The target is a BolA family transcriptional regulator from Betaproteobacteria.

Target sequence: MEIEVILRQRLVDCLNPTELSIVNESHLHAGHVGAAGGAQHFAIRIVSPQFAGIKRMAQHRLVYAAVADLIPHPIHALRIDAKTP

Starting nanobody, numbered sequentially along the chain: QVQLQESGGGLVQAGGSLRLSCVASGRIDDETIMVWFRQAPGKERKFVAAIFGDPPLYAESVKGRFTISRDNAKNTVHLQMNSLKPEDTAVYYCHSLNLDLGRNYWGKGTQVTVSS

A model of the two together, with the target as the first chain:
């Protein structure tokens, strides 16, 4: 199963987003990342009611918490755009 | 280096309660994300709950039944599990992630078995 599919399933299950976009950006980092075990980079745009009332840095940490077992392998880094509905 | 040790697992009837603890050998600061995962035999590992210096996060299947909390003075994270169901049967793992240091650690797990 591709890591993007697992990532999507986890974020849907944990954060119940109203909008979710996941883009694999690993090709933009191939010189530093792709040589070491296939670690990947993803850009995530996510709109979730669970982000309401908390600061931007906490919103980012909720995303990381949901997929913490995938960090740093196979996911090296996430670029996160988190918003409330 | 941090070692995580879970405890509090056991056998309980459906509808019962258990309280899991995860003790860290090193200091857990508010920037460290502490997570409980669970894994039943032959199944994928699943997220259960997470806590850091902000409101906790719960998987939908456990909301209202489980409560995660941390006691930084004791370097301990707890998972209070109420209204347990046979579907909650799994090995429960404690996990820590510190994004700033790029470090993560796993406990060895504690078995929870919920009988009908």
């Amino acid at each position: 199963m591709e890591i993007e599919v697992i990532l999507r399933q986890r974020l849907v299950d944990c954060l119940n987003p109203t909008e979710l976009s996941i883009v694999n950006e690993s090709h933009l980092h191939a010189g530093h990342v792709g040589a070491a075990g296939g670690a990947q980079h993803f850009a995530i745009r996510i709109v979730s009611p669970q982000f309401a009332g908390i600061k931007r840095m906490a919103q980012h940490r909720l995303v990381y918490a949901a997929v913490a077992d995938l960090i740093p392998h196979p996911i090296h880094a996430l670029r996160i755009d988190a918003k409330t509905p | 280096q941090v070692q995580l040790q879970e405890s509090g697992g056991g056998l309980v009837q459906a509808g019962g309660s258990l309280r899991l603890s995860c003790v860290a050998s090193g200091r857990i600061d508010d920037e460290t994300i502490m997570v409980w995962f669970r894994q039943a035999p032959g199944k994928e590992r699943k997220f259960v709950a997470a806590i850091f210096g902000d409101p906790p996060l719960y998987a939908e299947s456990v909301k209202g039944r489980f409560t995660i909390s941390r006691d930084n003075a004791k370097n301990t994270v707890h998972l209070q599990m109420n209204s347990l169901k046979p579907e909650d049967t799994a090995v429960y793992y404690c996990h820590s992630l510190n994004l700033d240091l790029g470090r993560n650690y796993w406990g060895k797990g504690t078995q929870v078995t919920v009988s009908s």

All structures here, and every gain, loss or tie, were computed rather than measured.

The first step, I33L in the binder's CDR1, ranked worse than the starting design. Leucine rested against target Ala65 just as isoleucine had, but binder Phe52 lost its contact with target Leu62. The starting design remained the baseline.

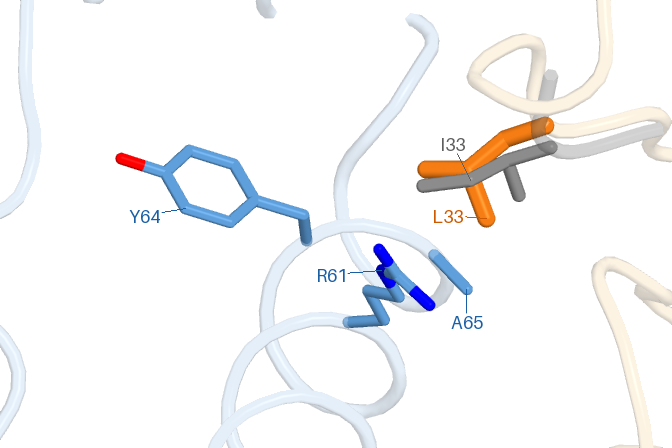
I33L beside target Arg61, Tyr64 and Ala65, with the old side chain in gray, the new one in orange and target residues in blue. Each close-up shows one of several predicted models, with close polar atoms joined by dashes; some don't hold up in repeat predictions, and the text doesn't count them.

D30L, also in CDR1, left predicted affinity about the same and was not kept. The aspartate had only grazed target Arg61, and the leucine found no lasting partner.

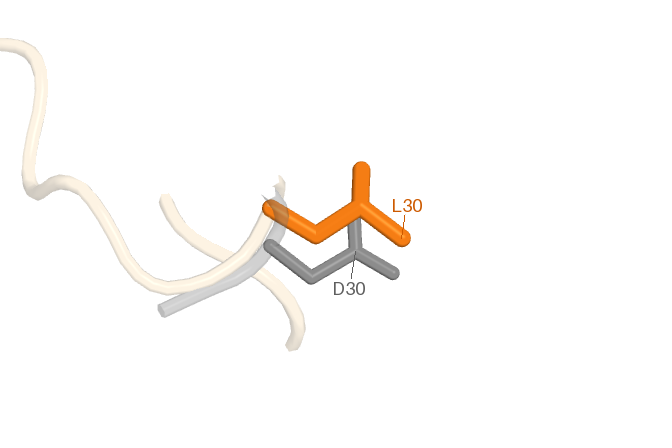
D30L, with no target residue near enough to be drawn.

With F52Y in CDR2, predicted affinity rose. Tyrosine kept the ring's packing against target Ala58 and Arg61, though it no longer touched Leu62. Its hydroxyl may suit the polar surroundings of the arginine, but no new hydrogen bond appeared to explain the gain. This design became the baseline.

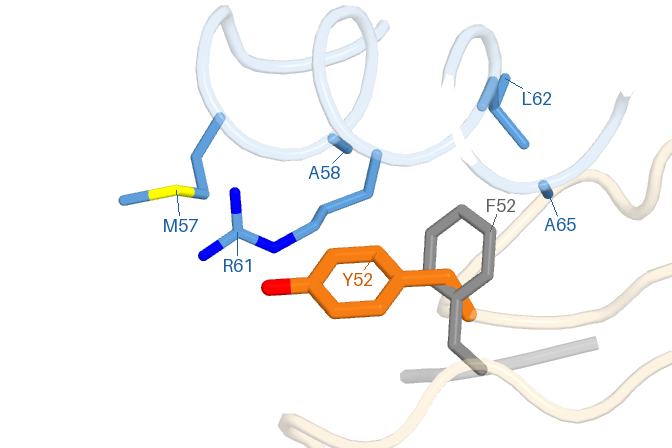
F52Y among target Met57, Ala58, Arg61, Leu62 and Ala65.

Next door, G53R was predicted to weaken binding sharply. Glycine had made no stable contact, whereas arginine brought a positive charge close to target Arg61, making repulsion a likely cause. Contacts shifted elsewhere too, with binder Ile33 leaving target Arg61 and binder Tyr52 leaving target Ala58.

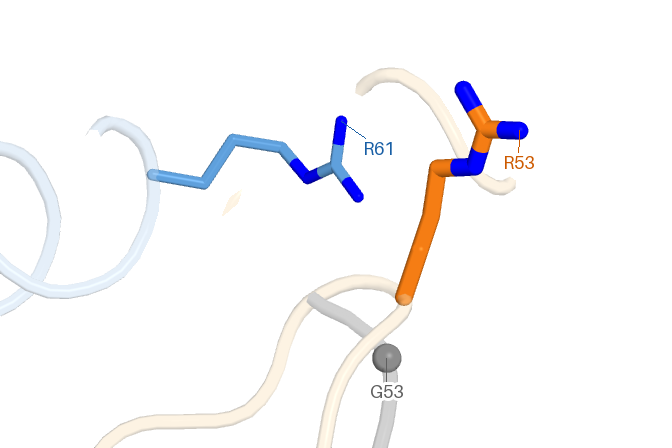
G53R next to target Arg61.

V35F in CDR1 ranked far worse. Valine had lightly brushed target Ala65 and Ala68, and with phenylalanine the binder could not be placed on the target with confidence. There was probably too little room for a ring.

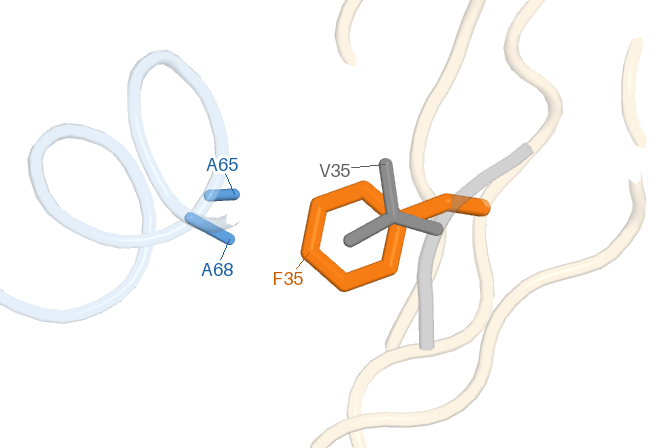
V35F with target Ala65 and Ala68.

I33L came up again, now on the Tyr52 baseline, and predicted affinity fell steeply. Here isoleucine lay against target Arg61 and Ala65, and leucine traded Arg61 for Tyr64. A salt bridge gained between binder Glu31 and target Arg61 did not compensate. Since the two side chains are the same size, the position of the branch seemed to matter.

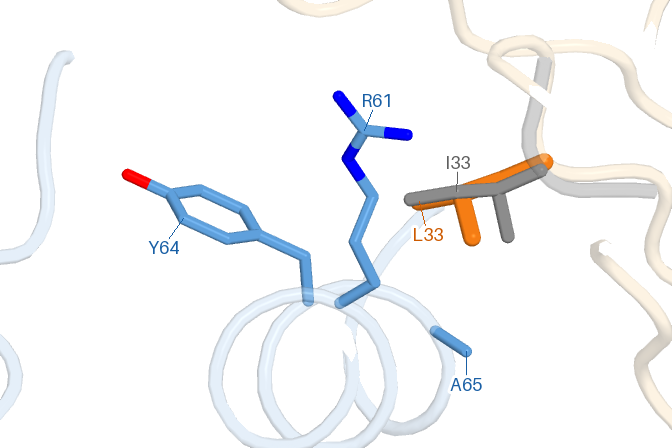
I33L alongside target Arg61, Tyr64 and Ala65.

I33Q was expected to hurt badly as well. Glutamine stayed against target Ala65 and hydrogen-bonded to the backbone of Arg61 and Ala65. Other contacts formed too, but binder Tyr52 came off target Ala58 and binder Leu99 off target Arg61. Burying an amide means stripping away its water, a cost the new bonds may not have repaid.

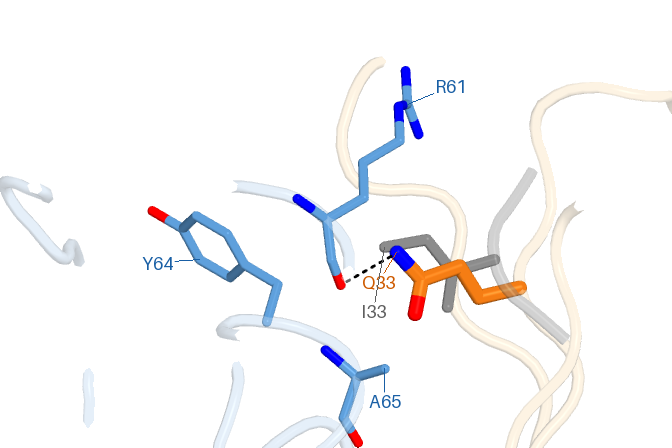
I33Q near target Arg61, Tyr64 and Ala65.

Predicted affinity was much lower with V35L. Leucine pressed against target Ala65 and Ala68, which valine had only skimmed. Meanwhile, binder Arg45 lost its packing and salt bridge with target Asp69, and binder His95 lost its hydrogen bond to the backbone of target Ala68. Together with V35F, this suggested that extra bulk here keeps the neighboring surfaces from settling together.

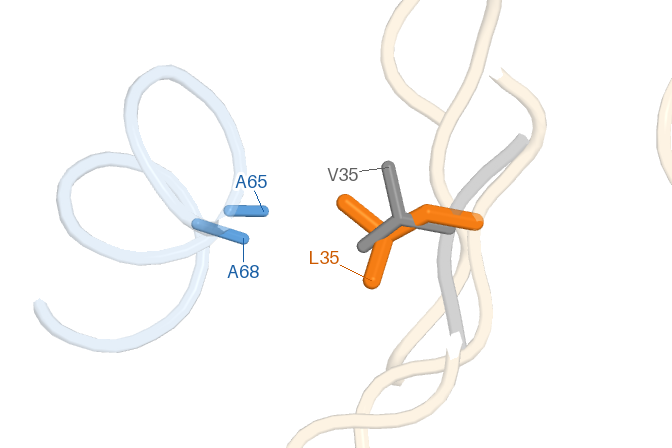
V35L beside target Ala65 and Ala68.

The next step, I33Y, ranked far below the baseline. The ring lay against target Met57 and Arg61, giving up Ala65, and the binder shifted. Its Arg45 parted from target Asp69, and its Phe47 from target Ala66. Like leucine and glutamine, tyrosine apparently could not reproduce isoleucine's compact fit.

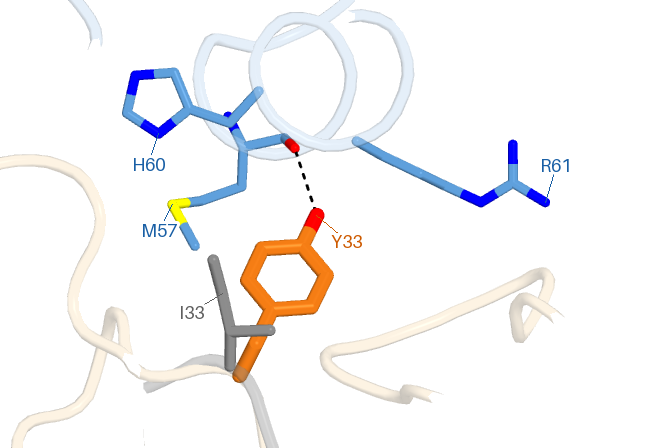
I33Y with target Met57, His60 and Arg61, the old binder laid onto the new pose.

Y52E was predicted to weaken binding greatly. Glutamate might look like a natural partner for target Arg61, but without the ring that had covered Ala58 and Arg61, no reliable binding pose emerged. Aromatic packing seemed to matter more here than an opposite charge.

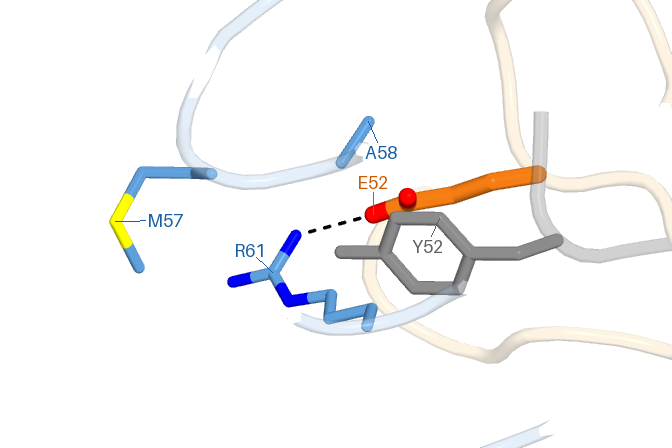
Y52E near target Met57, Ala58 and Arg61.

P56T in CDR2 was predicted to strengthen binding. Proline had made no consistent contact, and threonine only brushed target Leu62, but the neighboring binder Pro55 now packed against that leucine. Replacing the second of two rigid prolines may have let the loop settle more closely. The baseline now carried F52Y+P56T.

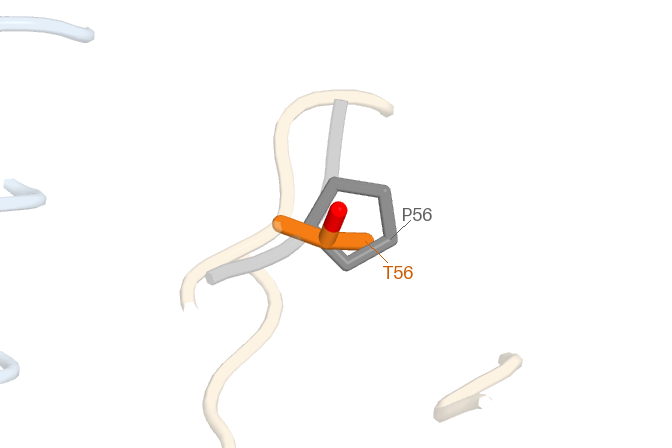
P56T, with no target residue close enough to show.

In CDR3, L99I ranked about level with the baseline and was set aside. Both side chains lay against target Arg61 and Tyr64, so this spot appeared less sensitive to branching than binder position 33.

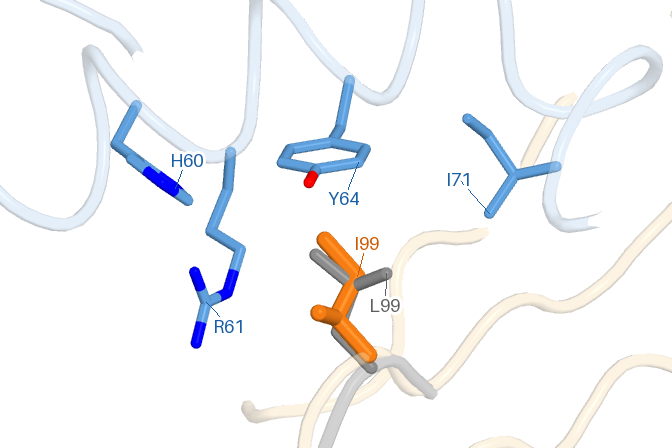
L99I among target His60, Arg61, Tyr64 and Ile71.

N104Y, further along CDR3, made little difference to predicted affinity. Asparagine had grazed target Ile71 and Pro72, while tyrosine made fuller contact with Pro72. The added packing brought no clear benefit, and asparagine stayed.

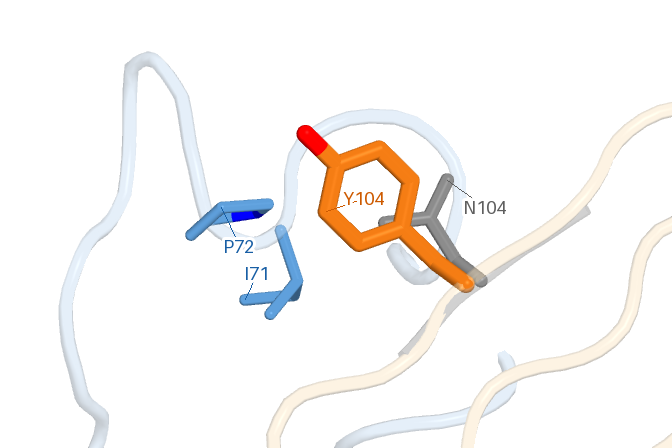
N104Y beside target Ile71 and Pro72.

With L57D in CDR2, predicted affinity fell sharply. Leucine had occupied a hydrophobic patch formed by target Cys14, Leu15, Leu62 and Ala66. Aspartate instead made a salt bridge with target Arg61, and the binder took a different pose. A charged group was probably a poor match for that oily patch.

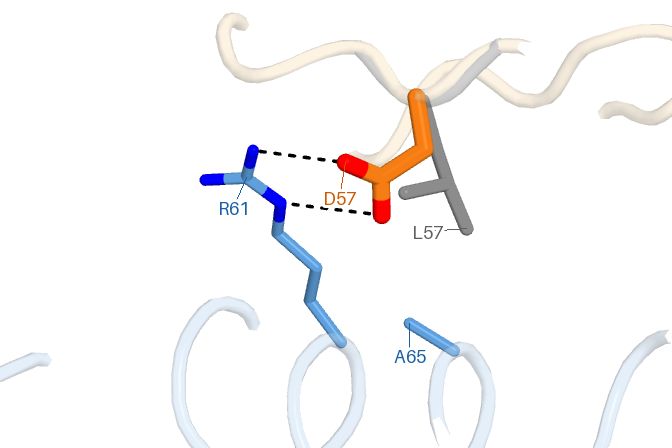
L57D with target Arg61 and Ala65, the old binder laid onto the new pose.

Y58F in CDR2 was predicted to be neutral and was not carried forward. Either ring made only glancing contact with target Asp13 and Cys14, suggesting that the hydroxyl contributed little.

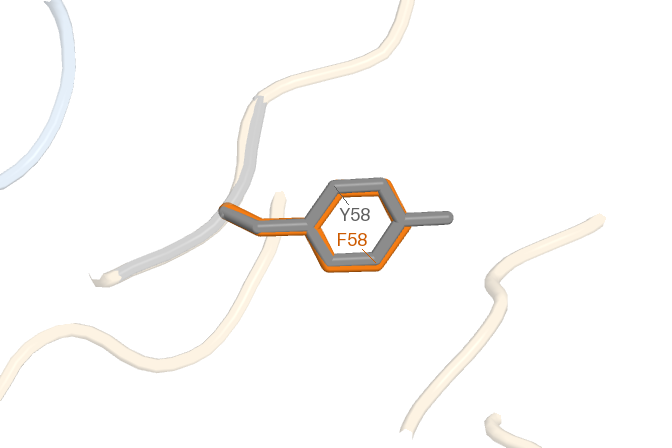
Y58F, with no target residue within drawing range.

Y52F, which undid the earlier mutation while keeping Thr56, ranked far worse. Phenylalanine held on to target Ala58 and Arg61 and regained Leu62, but binder Pro55 lost its own contact with that leucine. Also gone were the backbone hydrogen bond between binder Glu60 and target Asp13 and the hydrogen bond from binder Lys63 to target Gln50. Tyrosine's advantage may therefore lie in how it seats this whole stretch of the binder.

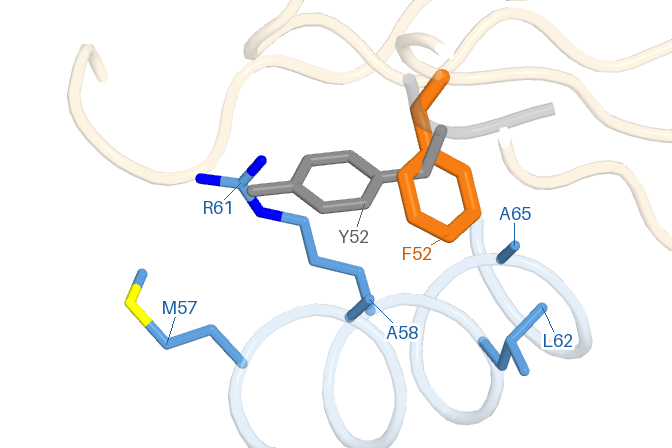
Y52F among target Met57, Ala58, Arg61, Leu62 and Ala65.

Predicted affinity barely moved with Y58K, and the baseline stood. Lysine skimmed target Asp13 and Cys14 as tyrosine had. Binder Pro55 came away from target Leu62 at no evident cost, so that contact alone probably did not explain the effects of P56T or Y52F.

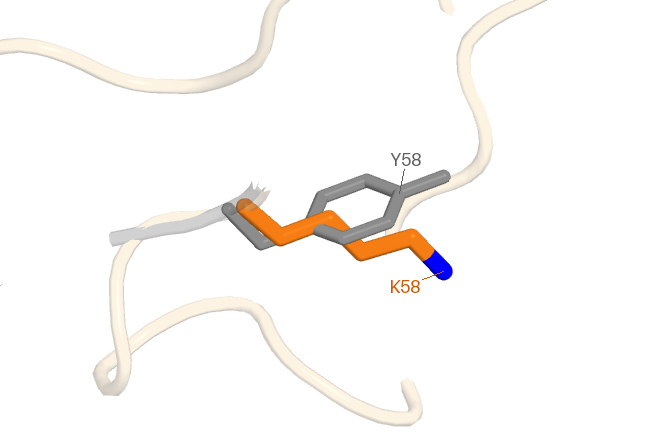
Y58K, with no target residue close enough to appear.

L57W was expected to hurt considerably. Tryptophan kept target Leu62 but exchanged Cys14, Leu15 and Ala66 for Ile54 and Ala58. The binder's Pro55, Glu60 and Lys63 also lost their respective links to target Leu62, Asp13 and Gln50. Although hydrophobic, the double ring was probably too large for leucine's place.

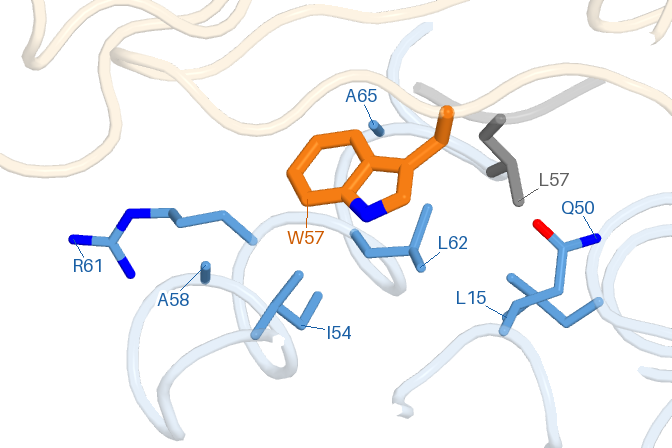
L57W amid target Leu15, Gln50, Ile54, Ala58, Arg61, Leu62 and Ala65.

L57Y likewise gave much lower predicted affinity. Tyrosine lay against target Ile54 and Leu62, abandoning the rest of leucine's patch. Binder Pro55 again left target Leu62, and binder Glu60 lost its bond to target Asp13. Taken with aspartate and tryptophan, this pointed to a site that selects for both size and hydrophobicity.

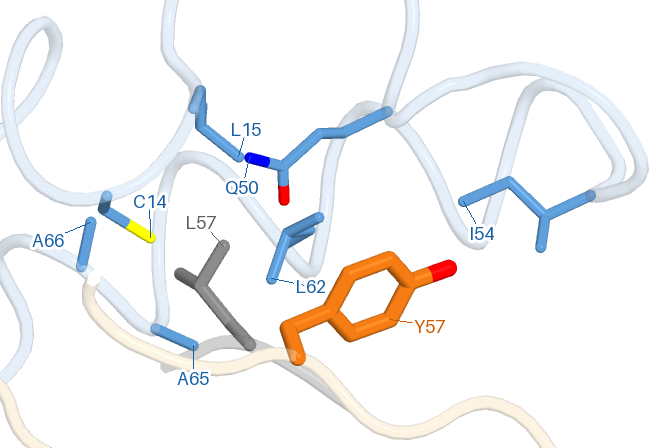
L57Y amid target Cys14, Leu15, Gln50, Ile54, Leu62, Ala65 and Ala66.

The best design overall carried F52Y+P56T. It ranked far better than the starting nanobody, and its interface was predicted with confidence.

Final sequence: QVQLQESGGGLVQAGGSLRLSCVASGRIDDETIMVWFRQAPGKERKFVAAIYGDPTLYAESVKGRFTISRDNAKNTVHLQMNSLKPEDTAVYYCHSLNLDLGRNYWGKGTQVTVSS

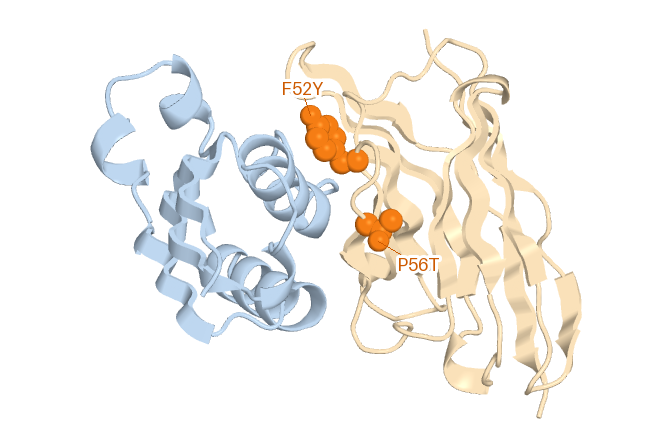
The whole final complex, with the target in pale blue, the binder in pale orange and the side chains changed by F52Y+P56T as orange spheres.

Against this largely helical site, the predictions favored closely fitted side chains in the binder's CDR1 and CDR2. They preferred isoleucine at 33 against target Arg61 and Ala65, a small valine at 35, and tyrosine at 52 over target Ala58 and Arg61. Threonine outranked proline at 56, and leucine at 57 best suited the patch of target Cys14, Leu15, Leu62 and Ala66. Binder positions 58, 99 and 104, like 30, tolerated the mutations tried without gaining from them.

The rest of the modelled interface relied on residues that were never varied, so their preferences remained untested. Among them, binder Phe37, Arg45 and Trp106 surrounded target Asp69, binder Phe47 covered target Arg10, Cys14 and Ala66, and binder His95 and Leu97 held target Ala68. Salt bridges joined binder Arg45 to target Asp69 and binder Asp100 to target Arg61.

The predictions argued against extra bulk at binder positions 33, 35 and 57, a polar or differently branched side chain at 33, an acid at 52 or 57, and arginine at 53 beside target Arg61. They favored preserving the snug nonpolar and aromatic packing, even over mutations that offered a new hydrogen bond or salt bridge.